Nanobody design against an HMA domain-containing protein from Flavobacteriaceae

Target sequence: MKKLIIICLLIAPLSLSAQSEKNVKSNFEVNGNCEMCKKRIEKAALSVKGVKMVIWDIPSNIITVTHNTSKAPLRNIQKAIADVGHDTPLVKASDEVYNELPMCCLYERKIE

Starting nanobody, numbered sequentially rather than by an antibody scheme: EVQLVESGGGLVQAGGSLRLSCVASGIISDLTHAAWYRQPPGNERDWVATIRDDREYYADSVKGRFTVSRDNAKNTLYLQMNSLEPEDTATYYCWDQDKKIWGQGTLVTVSS

This is the structural model for those sequences.
């Protein structure tokens, strides 16, 4: 009885940690044109610890990510994608990285 | 200066409807690539619906209930929200995909 109580108390803190590990599906825009963009975008998003599944849809420019929000907040995922040249709603790719993209991947940018 | 102003939010009972508007002020009519996002209380901003080229795209959670549309003459993006559920409670934001700007947001509260 006393040993089971101690074990239960130790489990309580782990239960709080387990609640923070919930995976959710999120969607946001990622700019891009083609299959080369799809491969680059999905690889970048998957590289973020806590991202489990990624699909970027070419016609809609909408990415679907399954991720742990505590380990992989949306801003971190968007930063990883922007770091490889693809604009996202929260993080813009640098001009330097964007201009190094293959020609077929140079999606139109209208921001000054 | 380009600004997006959302309106039409409010309190509605479950099963009800609301129509959100997003007016682009001080600009040329250019909501040709535009979207609605929403941020539930205590959560991250998530994609709802997009107009891109001549097509409409929807998050799975709103398909069949929400309709995005645009009135070019009024520089206005609309979101018709039907069959509202408590989980639709959020601040709704307009996003101009080309200019990379957000509106100020309009709060939608759906009570049971």
């Amino acid at each position: 009885m006393k040993k089971l109580i101690i074990i239960c108390l130790l489990i309580a803190p782990l239960s709080l940690s387990a609640q923070s590990e919930k995976n959710v599906k999120s969607n946001f825009e990622v700019n891009g044109n083609c299959e080369m963009c799809k491969k680059r975008i999905e690889k970048a998003a998957l590289s973020v610890k806590g991202v489990k599944m990624v699909i970027w849809d070419i016609p809609s420019n909408i990415i679907t990510v399954t991720h742990n929000t505590s380990k992989a907040p949306l801003r971190n995922i968007q930063k990883a994608i922007a770091d490889v040249g693809h604009d996202t709603p929260l993080v813009k790719a640098s001009d330097e990285v964007y201009n190094e993209l293959p020609m077929c991947c140079l999606y139109e940018r209208k921001i000054e | 200066e380009v600004q997006l102003v959302e309106s039409g939010g409010g309190l509605v009972q479950a099963g009800g409807s609301l129509r959100l508007s997003c007016v682009a002020s001080g600009i040329i009519s250019d909501l040709t690539h535009a979207a609605w996002y929403r941020q539930p209380p205590g959560n991250e901003r998530d994609w709802v619906a997009t107009i891109r080229d001549d097509r409409e795209y929807y998050a799975d959670s709103v398909k069949g209930r929400f309709t995005v549309s645009r009135d070019n003459a009024k520089n206005t993006l609309y979101l018709q929200m039907n069959s509202l559920e408590p989980e639709d409670t959020a601040t709704y934001y307009c996003w101009d995909q080309d200019k990379k700007i957000w509106g100020q947001g309009t709060l939608v509260t759906v009570s049971s």

All structures and changes in binding described here are computational predictions, and none was checked by experiment.

Round 1. The first mutation was Arg52→Val, in the nanobody's CDR2. The arginine lay against target Ser60 and Asn61 and hydrogen bonded to Asn61 and the backbone of Pro59. The variant ranked far worse than the starting design, which remained the current lead. No reliable binding pose emerged, so there were no new contacts to inspect. Valine is short and has no side-chain hydrogen bond donor, so it probably could not replace arginine on this polar patch.

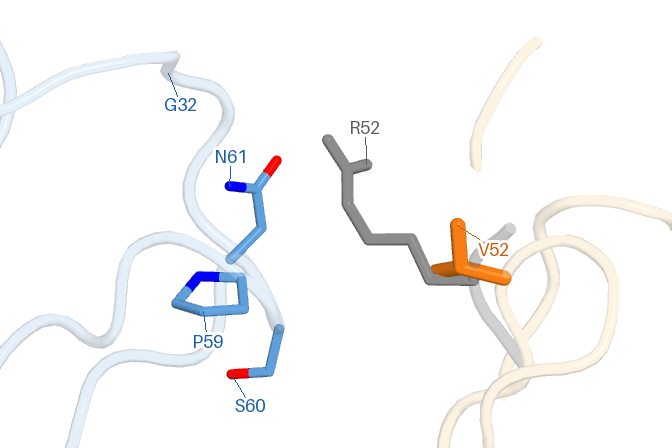
Arg52→Val overlaid on the earlier pose near Pro59, Ser60 and Asn61, with the old side chain in gray, the new one in orange and target residues in blue. In every panel, a dashed line is a polar contact in that particular model; the description keeps to bonds found in a majority of the models.

Round 2. Arg52→Thr replaced the same arginine, with its bonds to target Pro59 and Asn61, by a small polar residue. Predicted affinity decreased sharply, and the mutation was dropped. The model could not place the nanobody with confidence. Threonine can hydrogen bond, but its hydroxyl sits close to the main chain and likely lacked the reach.

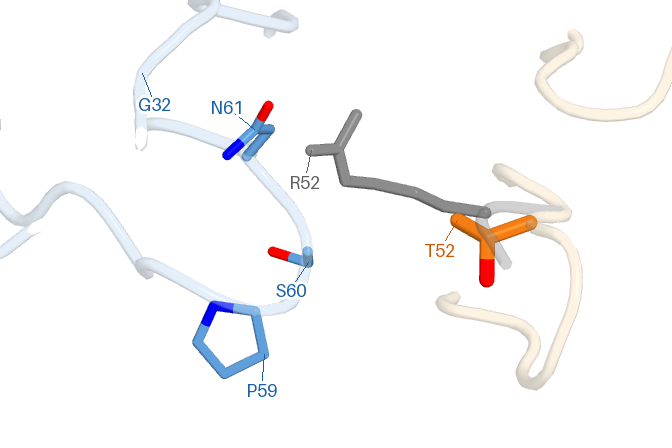
Arg52→Thr overlaid on the earlier pose, beside target Pro59, Ser60 and Asn61.

Round 3. Asp98→Glu + Lys99→Ser changed adjacent residues in CDR3. Asp98 rested against target Lys110 in a salt bridge, while Lys99 had no consistent contact. The pair ranked far worse and was discarded. The pose was too uncertain to interpret. A longer acid might have shifted the salt bridge, or losing the lysine might have altered the loop, but the two effects could not be separated.

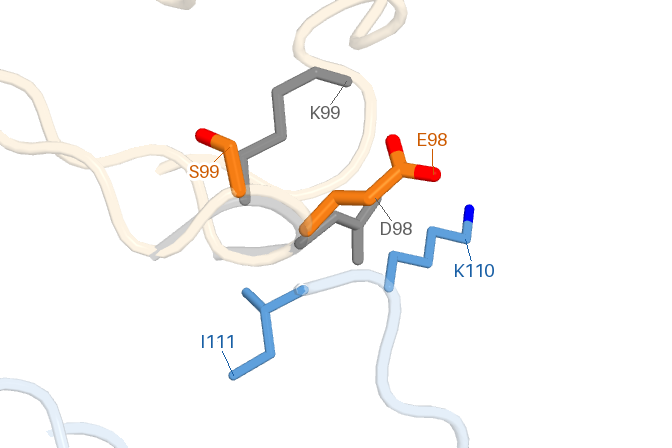
Asp98→Glu + Lys99→Ser overlaid on the earlier pose, near target Lys110 and Ile111.

Round 4. Arg52→Ile put a branched hydrocarbon where arginine had met target Pro59, Ser60 and Asn61. The predicted effect was strongly negative, so the starting design stayed. No dependable complex was obtained. Isoleucine offers more packing surface than valine, which apparently did not compensate for the missing charge and hydrogen bonds.

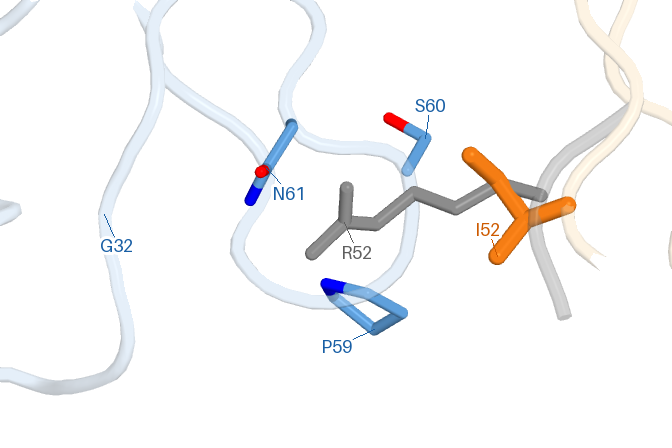
Arg52→Ile overlaid on the earlier pose, with target Pro59, Ser60 and Asn61.

Round 5. Arg52→Gln offered a neutral amide in place of the guanidinium group bonded to target Pro59 and Asn61. This ranked far worse too and was set aside. Again the binding mode was unresolved. Since even a flexible hydrogen bond donor fell short, the site probably depended on arginine's full length, its charge or its flat, multi-donor tip.

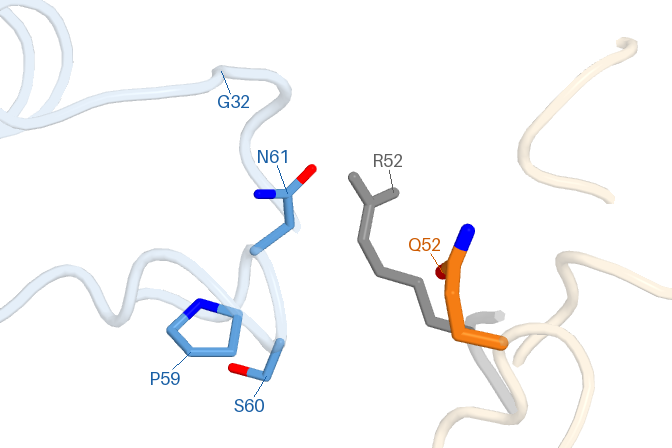
Arg52→Gln overlaid on the earlier pose, facing target Pro59, Ser60 and Asn61.

Round 6. Lys100→Arg kept the positive charge at a CDR3 position that hydrogen bonded to target Asn31 and touched Asp87 and Ile111. The modelled interaction got stronger, and this variant became the current lead. Arg100 bonded to the backbone of target Thr88 and lay against Lys92 and Ile111, while binder Tyr57 gained contact with Pro59. Arginine's extra reach and broad tip likely suited the backbone of the Thr88 loop.

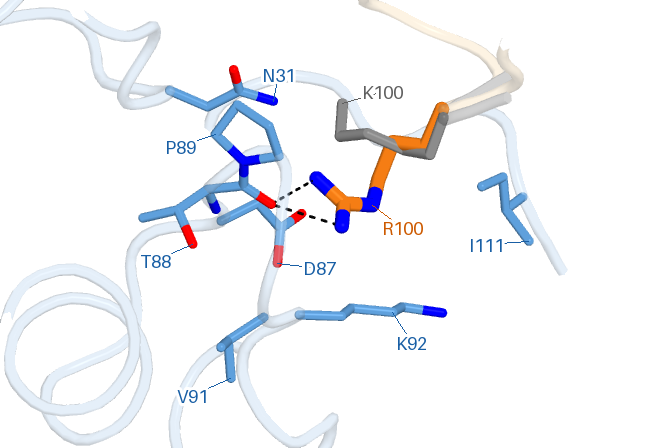
Lys100→Arg among target Asn31, Asp87, Thr88, Lys92 and Ile111.

Round 7. Lys99→Arg made the same exchange next door in CDR3, where the lysine had no persistent partner. Predicted affinity increased, and Arg99 joined Arg100 in the current lead. It touched target Lys110 and Glu112, forming a salt bridge with the latter. Elsewhere, binder Val2 met Glu112, Thr50 hydrogen bonded to Glu29, and Gln97 to Asn61. The new ion pair and these adjustments may have outweighed the like charge of nearby Lys110.

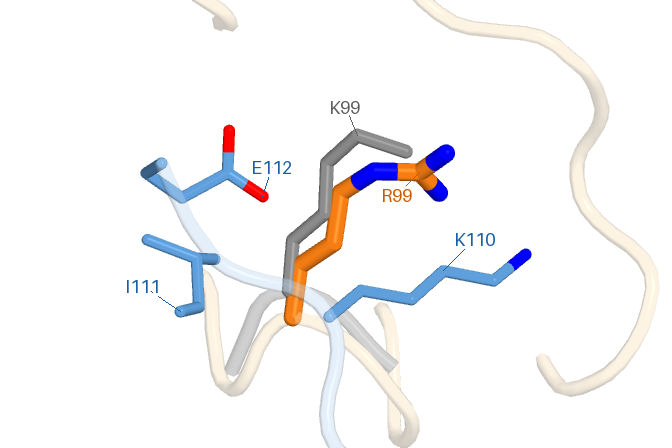
Lys99→Arg next to target Lys110, Ile111 and Glu112.

Round 8. Arg100→Lys restored the original residue. In the current lead, Arg100 touched target Asp87 and Lys92 and hydrogen bonded to the backbones of Thr88 and Pro89. The reversal ranked worse, so arginine stayed. Lysine kept the packing, bonded to Asn31 and even formed a salt bridge with Asp87, but lost the backbone bonds. Together with round 6, this suggested that gripping the target's main chain mattered more here than pairing charges.

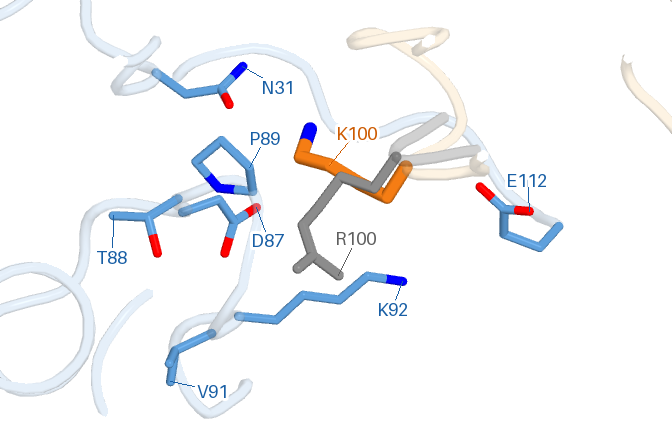
Arg100→Lys near target Asn31, Asp87, Thr88, Pro89 and Lys92.

Round 9. Gln97→Leu altered a CDR3 residue that lay against target Glu29 and Asn31 and hydrogen bonded to Asn61. The modelled interaction got much weaker, and glutamine was retained. Leucine touched only Glu29. Binder Tyr37 also lost its packing and hydrogen bond with Glu29, and Val2 left Glu112. A nonpolar side chain among an acid and amides probably left polar groups without partners.

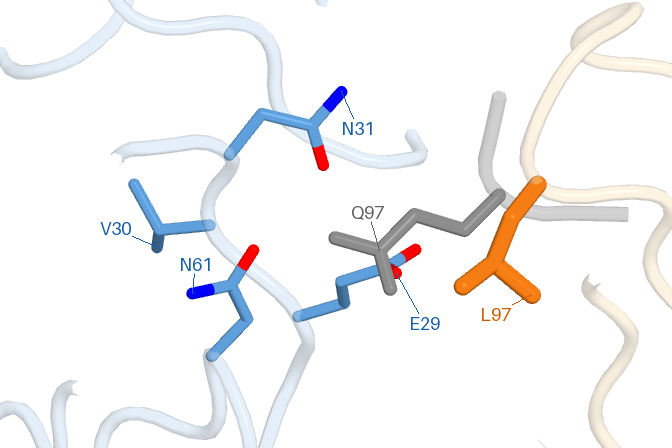
Gln97→Leu with target Glu29, Asn31 and Asn61.

Round 10. Asp30→Asn + Arg52→Phe combined changes in CDR1 and CDR2. Asp30 had a salt bridge with target Lys110, and Arg52 still contacted Pro59, Ser60 and Asn61. The combination was expected to hurt badly and was not adopted. No credible pose was found. Losing Arg52 could have been enough, given the earlier rounds, but the cost of neutralizing Asp30 remained unknown.

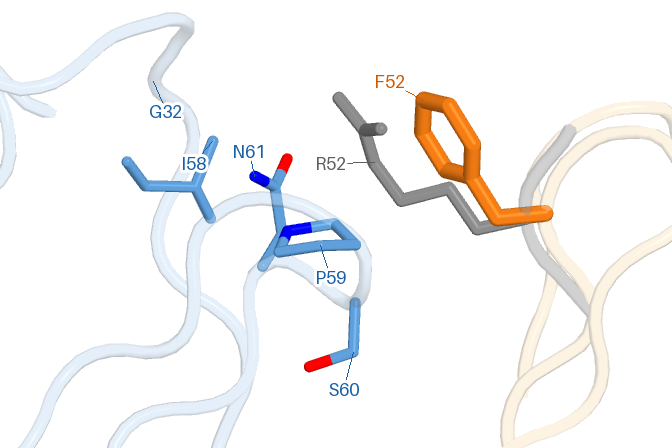
The Arg52→Phe mutation overlaid on the earlier pose, near target Pro59, Ser60 and Asn61.

Round 11. Thr50→Trp enlarged a CDR2 residue that hydrogen bonded to target Glu29. It ranked far worse, leaving the current lead unchanged. The model did not settle on a binding mode. An indole ring is much bulkier than threonine, so crowding against the target or neighbouring binder side chains was a plausible cause, along with loss of the hydroxyl.

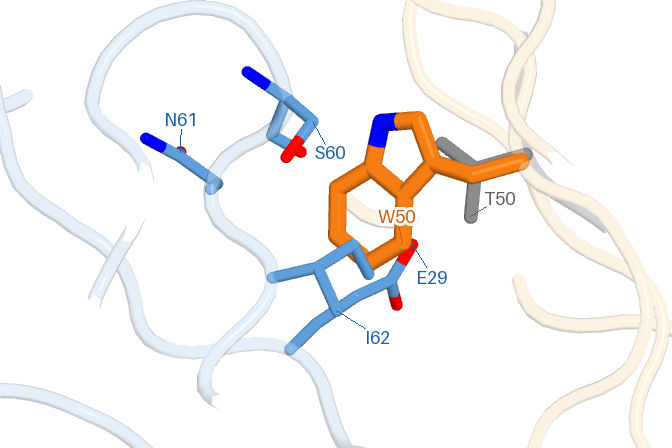
Thr50→Trp overlaid on the earlier pose, near target Glu29, Ser60, Asn61 and Ile62.

Round 12. Asp98→Arg reversed the charge of a CDR3 residue that held target Lys110 through packing, a salt bridge and a main-chain hydrogen bond. Predicted affinity was about the same, and Asp98 stayed. Arginine instead paired with target Glu108 and touched Ile111. Binder Glu44 gained a bond to the Leu74 backbone, Trp47 to the Asn27 backbone and Gln97 to Asn31, while Val2 lost Glu112 and Tyr37 lost Glu29. This part of the target carries both charges, so one ion pair seemingly substituted for another.

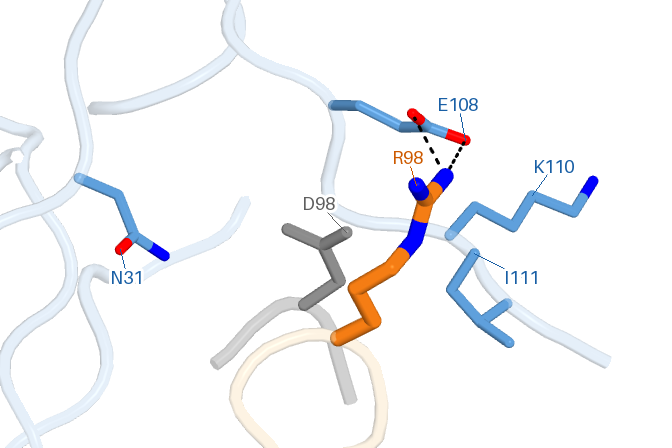
Asp98→Arg beside target Glu108, Lys110 and Ile111.

Round 13. His33→Arg + Tyr57→Phe changed a CDR1 residue with no regular contact and a CDR2 ring lying on target Pro59 and Ser60. The predicted effect was positive, and both mutations entered the current lead. Arg33 reached target Glu108 and formed a salt bridge, while Phe57 kept the tyrosine's contacts. Binder Gln97 gained a bond to Asn31, although the Val2 contact with Glu112 and the Tyr37 contacts with Glu29 disappeared. The new ion pair was a possible explanation, but neither mutation was tested alone.

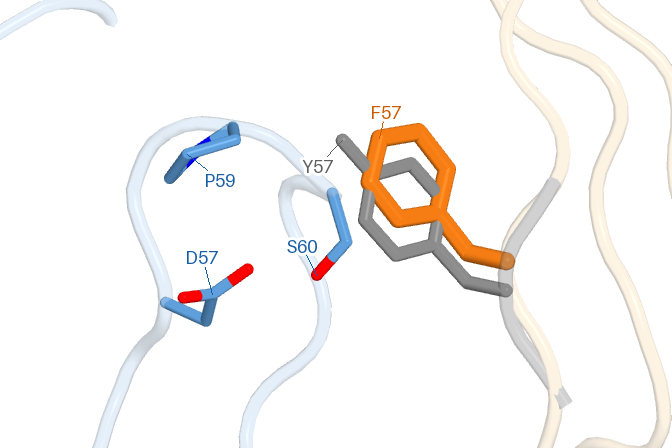
The Tyr57→Phe mutation near target Asp57, Pro59 and Ser60.

Round 14. Phe57→Arg exchanged the ring on target Pro59 and Ser60 for a flexible, charged side chain. Predicted affinity fell steeply, and phenylalanine was kept. The complex could not be modelled reliably. Aromatic faces pack well against proline, and both tyrosine and phenylalanine had supplied one, so losing the ring was the likely problem.

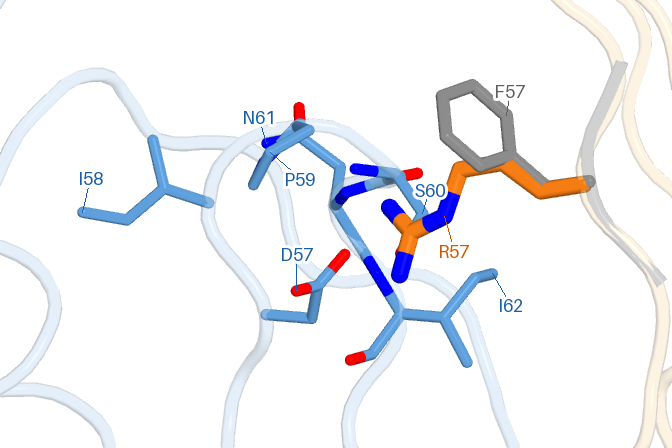
Phe57→Arg overlaid on the earlier pose, near target Asp57, Pro59, Ser60 and Ile62.

Round 15. Arg33→Lys + Arg52→Tyr replaced the CDR1 arginine paired with target Glu108 and the CDR2 arginine, which now touched Ser60 and hydrogen bonded to Asn61. The variant ranked far worse and went no further. Its placement on the target was uncertain. The result matched every other replacement of Arg52, so it said little about whether lysine could serve at position 33.

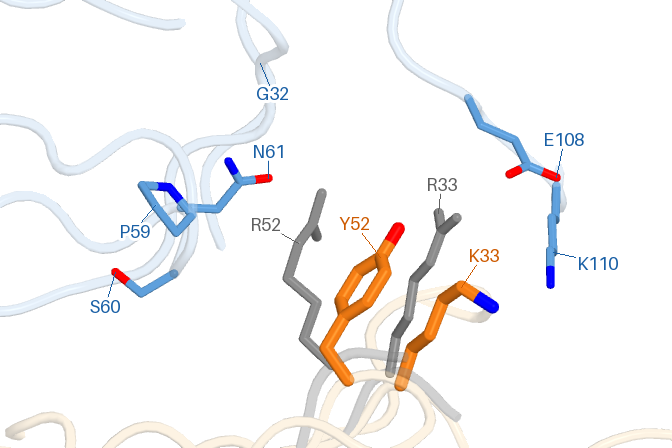
Arg33→Lys + Arg52→Tyr overlaid on the earlier pose, with target Ser60, Asn61 and Glu108.

Round 16. Thr32→Gly removed a CDR1 side chain that had no lasting contact with the target. The ranking was essentially unchanged, and the current lead kept threonine. Glycine made no stable contact either. Binder Tyr37 recovered its contacts with target Glu29, while Gln97 lost its packing there and Arg33 lost its salt bridge to Glu108. These indirect shifts may have roughly cancelled.

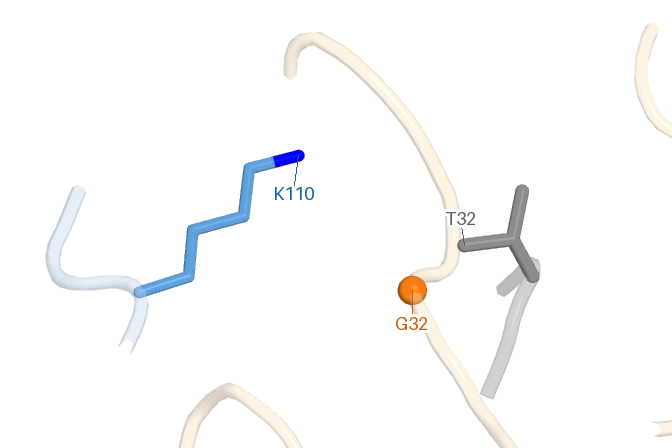
Thr32→Gly with target Lys110 nearby.

Round 17. Arg33→Tyr put a neutral aromatic residue at the CDR1 position that packed and paired with target Glu108. The modelled interaction weakened greatly, so Arg33 remained. Tyrosine hydrogen bonded to target Asn61 and no longer touched Glu108. The lost charge probably contributed, but the salt bridge had vanished in round 16 without a net penalty, so the ring itself may also have fitted poorly.

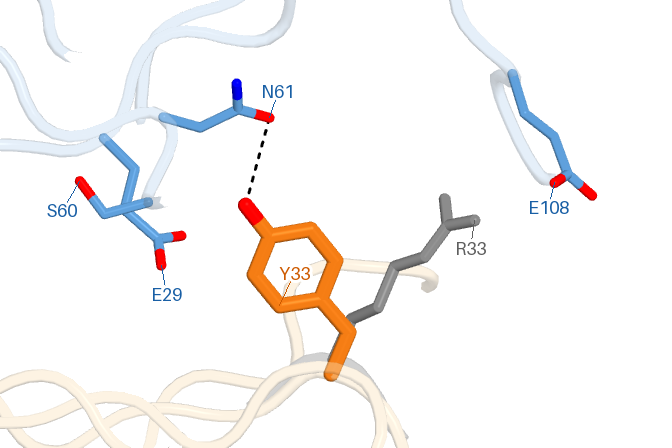
Arg33→Tyr with target Glu29, Asn61 and Glu108.

Round 18. Leu31→Phe enlarged a hydrophobic CDR1 residue that had no consistent target contact. It ranked better and became the current lead. Phenylalanine did not engage the target either, but in the framework Glu44 regained its bond to the backbone of target Leu74, and Trp102 its contact with Pro89. An effect on loop shape was possible, though the position's own contacts did not explain the gain.

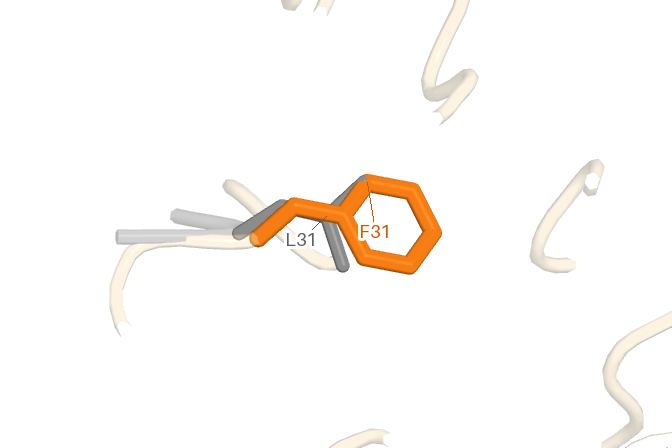
Leu31→Phe, with no target residue close enough to be drawn.

The best design overall came from round 18 and carried Leu31→Phe + His33→Arg + Tyr57→Phe + Lys99→Arg + Lys100→Arg. It ranked far better than the starting nanobody, and its interface was predicted with confidence.

Final sequence: EVQLVESGGGLVQAGGSLRLSCVASGIISDFTRAAWYRQPPGNERDWVATIRDDREFYADSVKGRFTVSRDNAKNTLYLQMNSLEPEDTATYYCWDQDRRIWGQGTLVTVSS

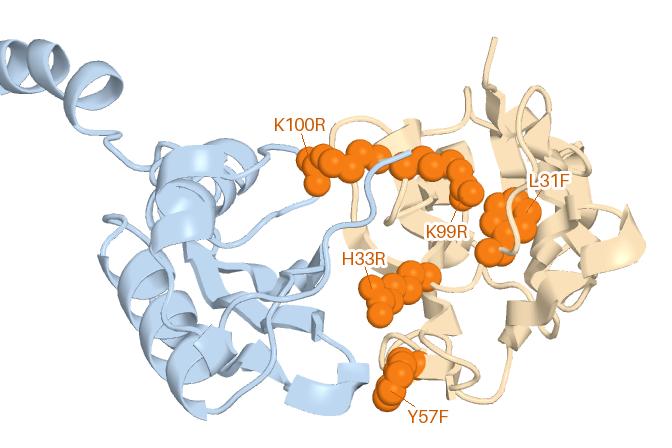
The final complex, with the target in pale blue, the nanobody in pale orange and side chains that differ from the start as orange spheres.

The predictions favored a binder that covered the target's strand at Asn27 to Glu29 and the neighbouring Pro59 to Ile62 stretch. In the final model, framework Tyr37 met target Phe28 and the Glu29 backbone, Asp46 and Trp47 bonded to the Asn27 backbone, and Trp47 also touched Ile62. Binder Glu44 engaged Pro73 and Leu74, while Trp95 bonded to Glu29 and joined Trp102 against Pro89. These positions were never varied, so their importance rested on contacts alone.

Among the binder positions tested, the predictions favored arginine at 52 for target Ser60 and Asn61, an aromatic ring at 57 for Pro59, and a polar glutamine at 97 near Glu29 and Asn31. Arginine was preferred at 100 for the Thr88 and Pro89 backbone, and at 33 opposite Glu108. Arg99 and Phe31 were also expected to help, although neither held a steady contact in the final model. Position 98 accepted aspartate or arginine, each with an oppositely charged partner. The changes to avoid, by these predictions, were replacing Arg52, adding tryptophan's bulk at 50, or placing leucine at 97, arginine at 57 or tyrosine at 33.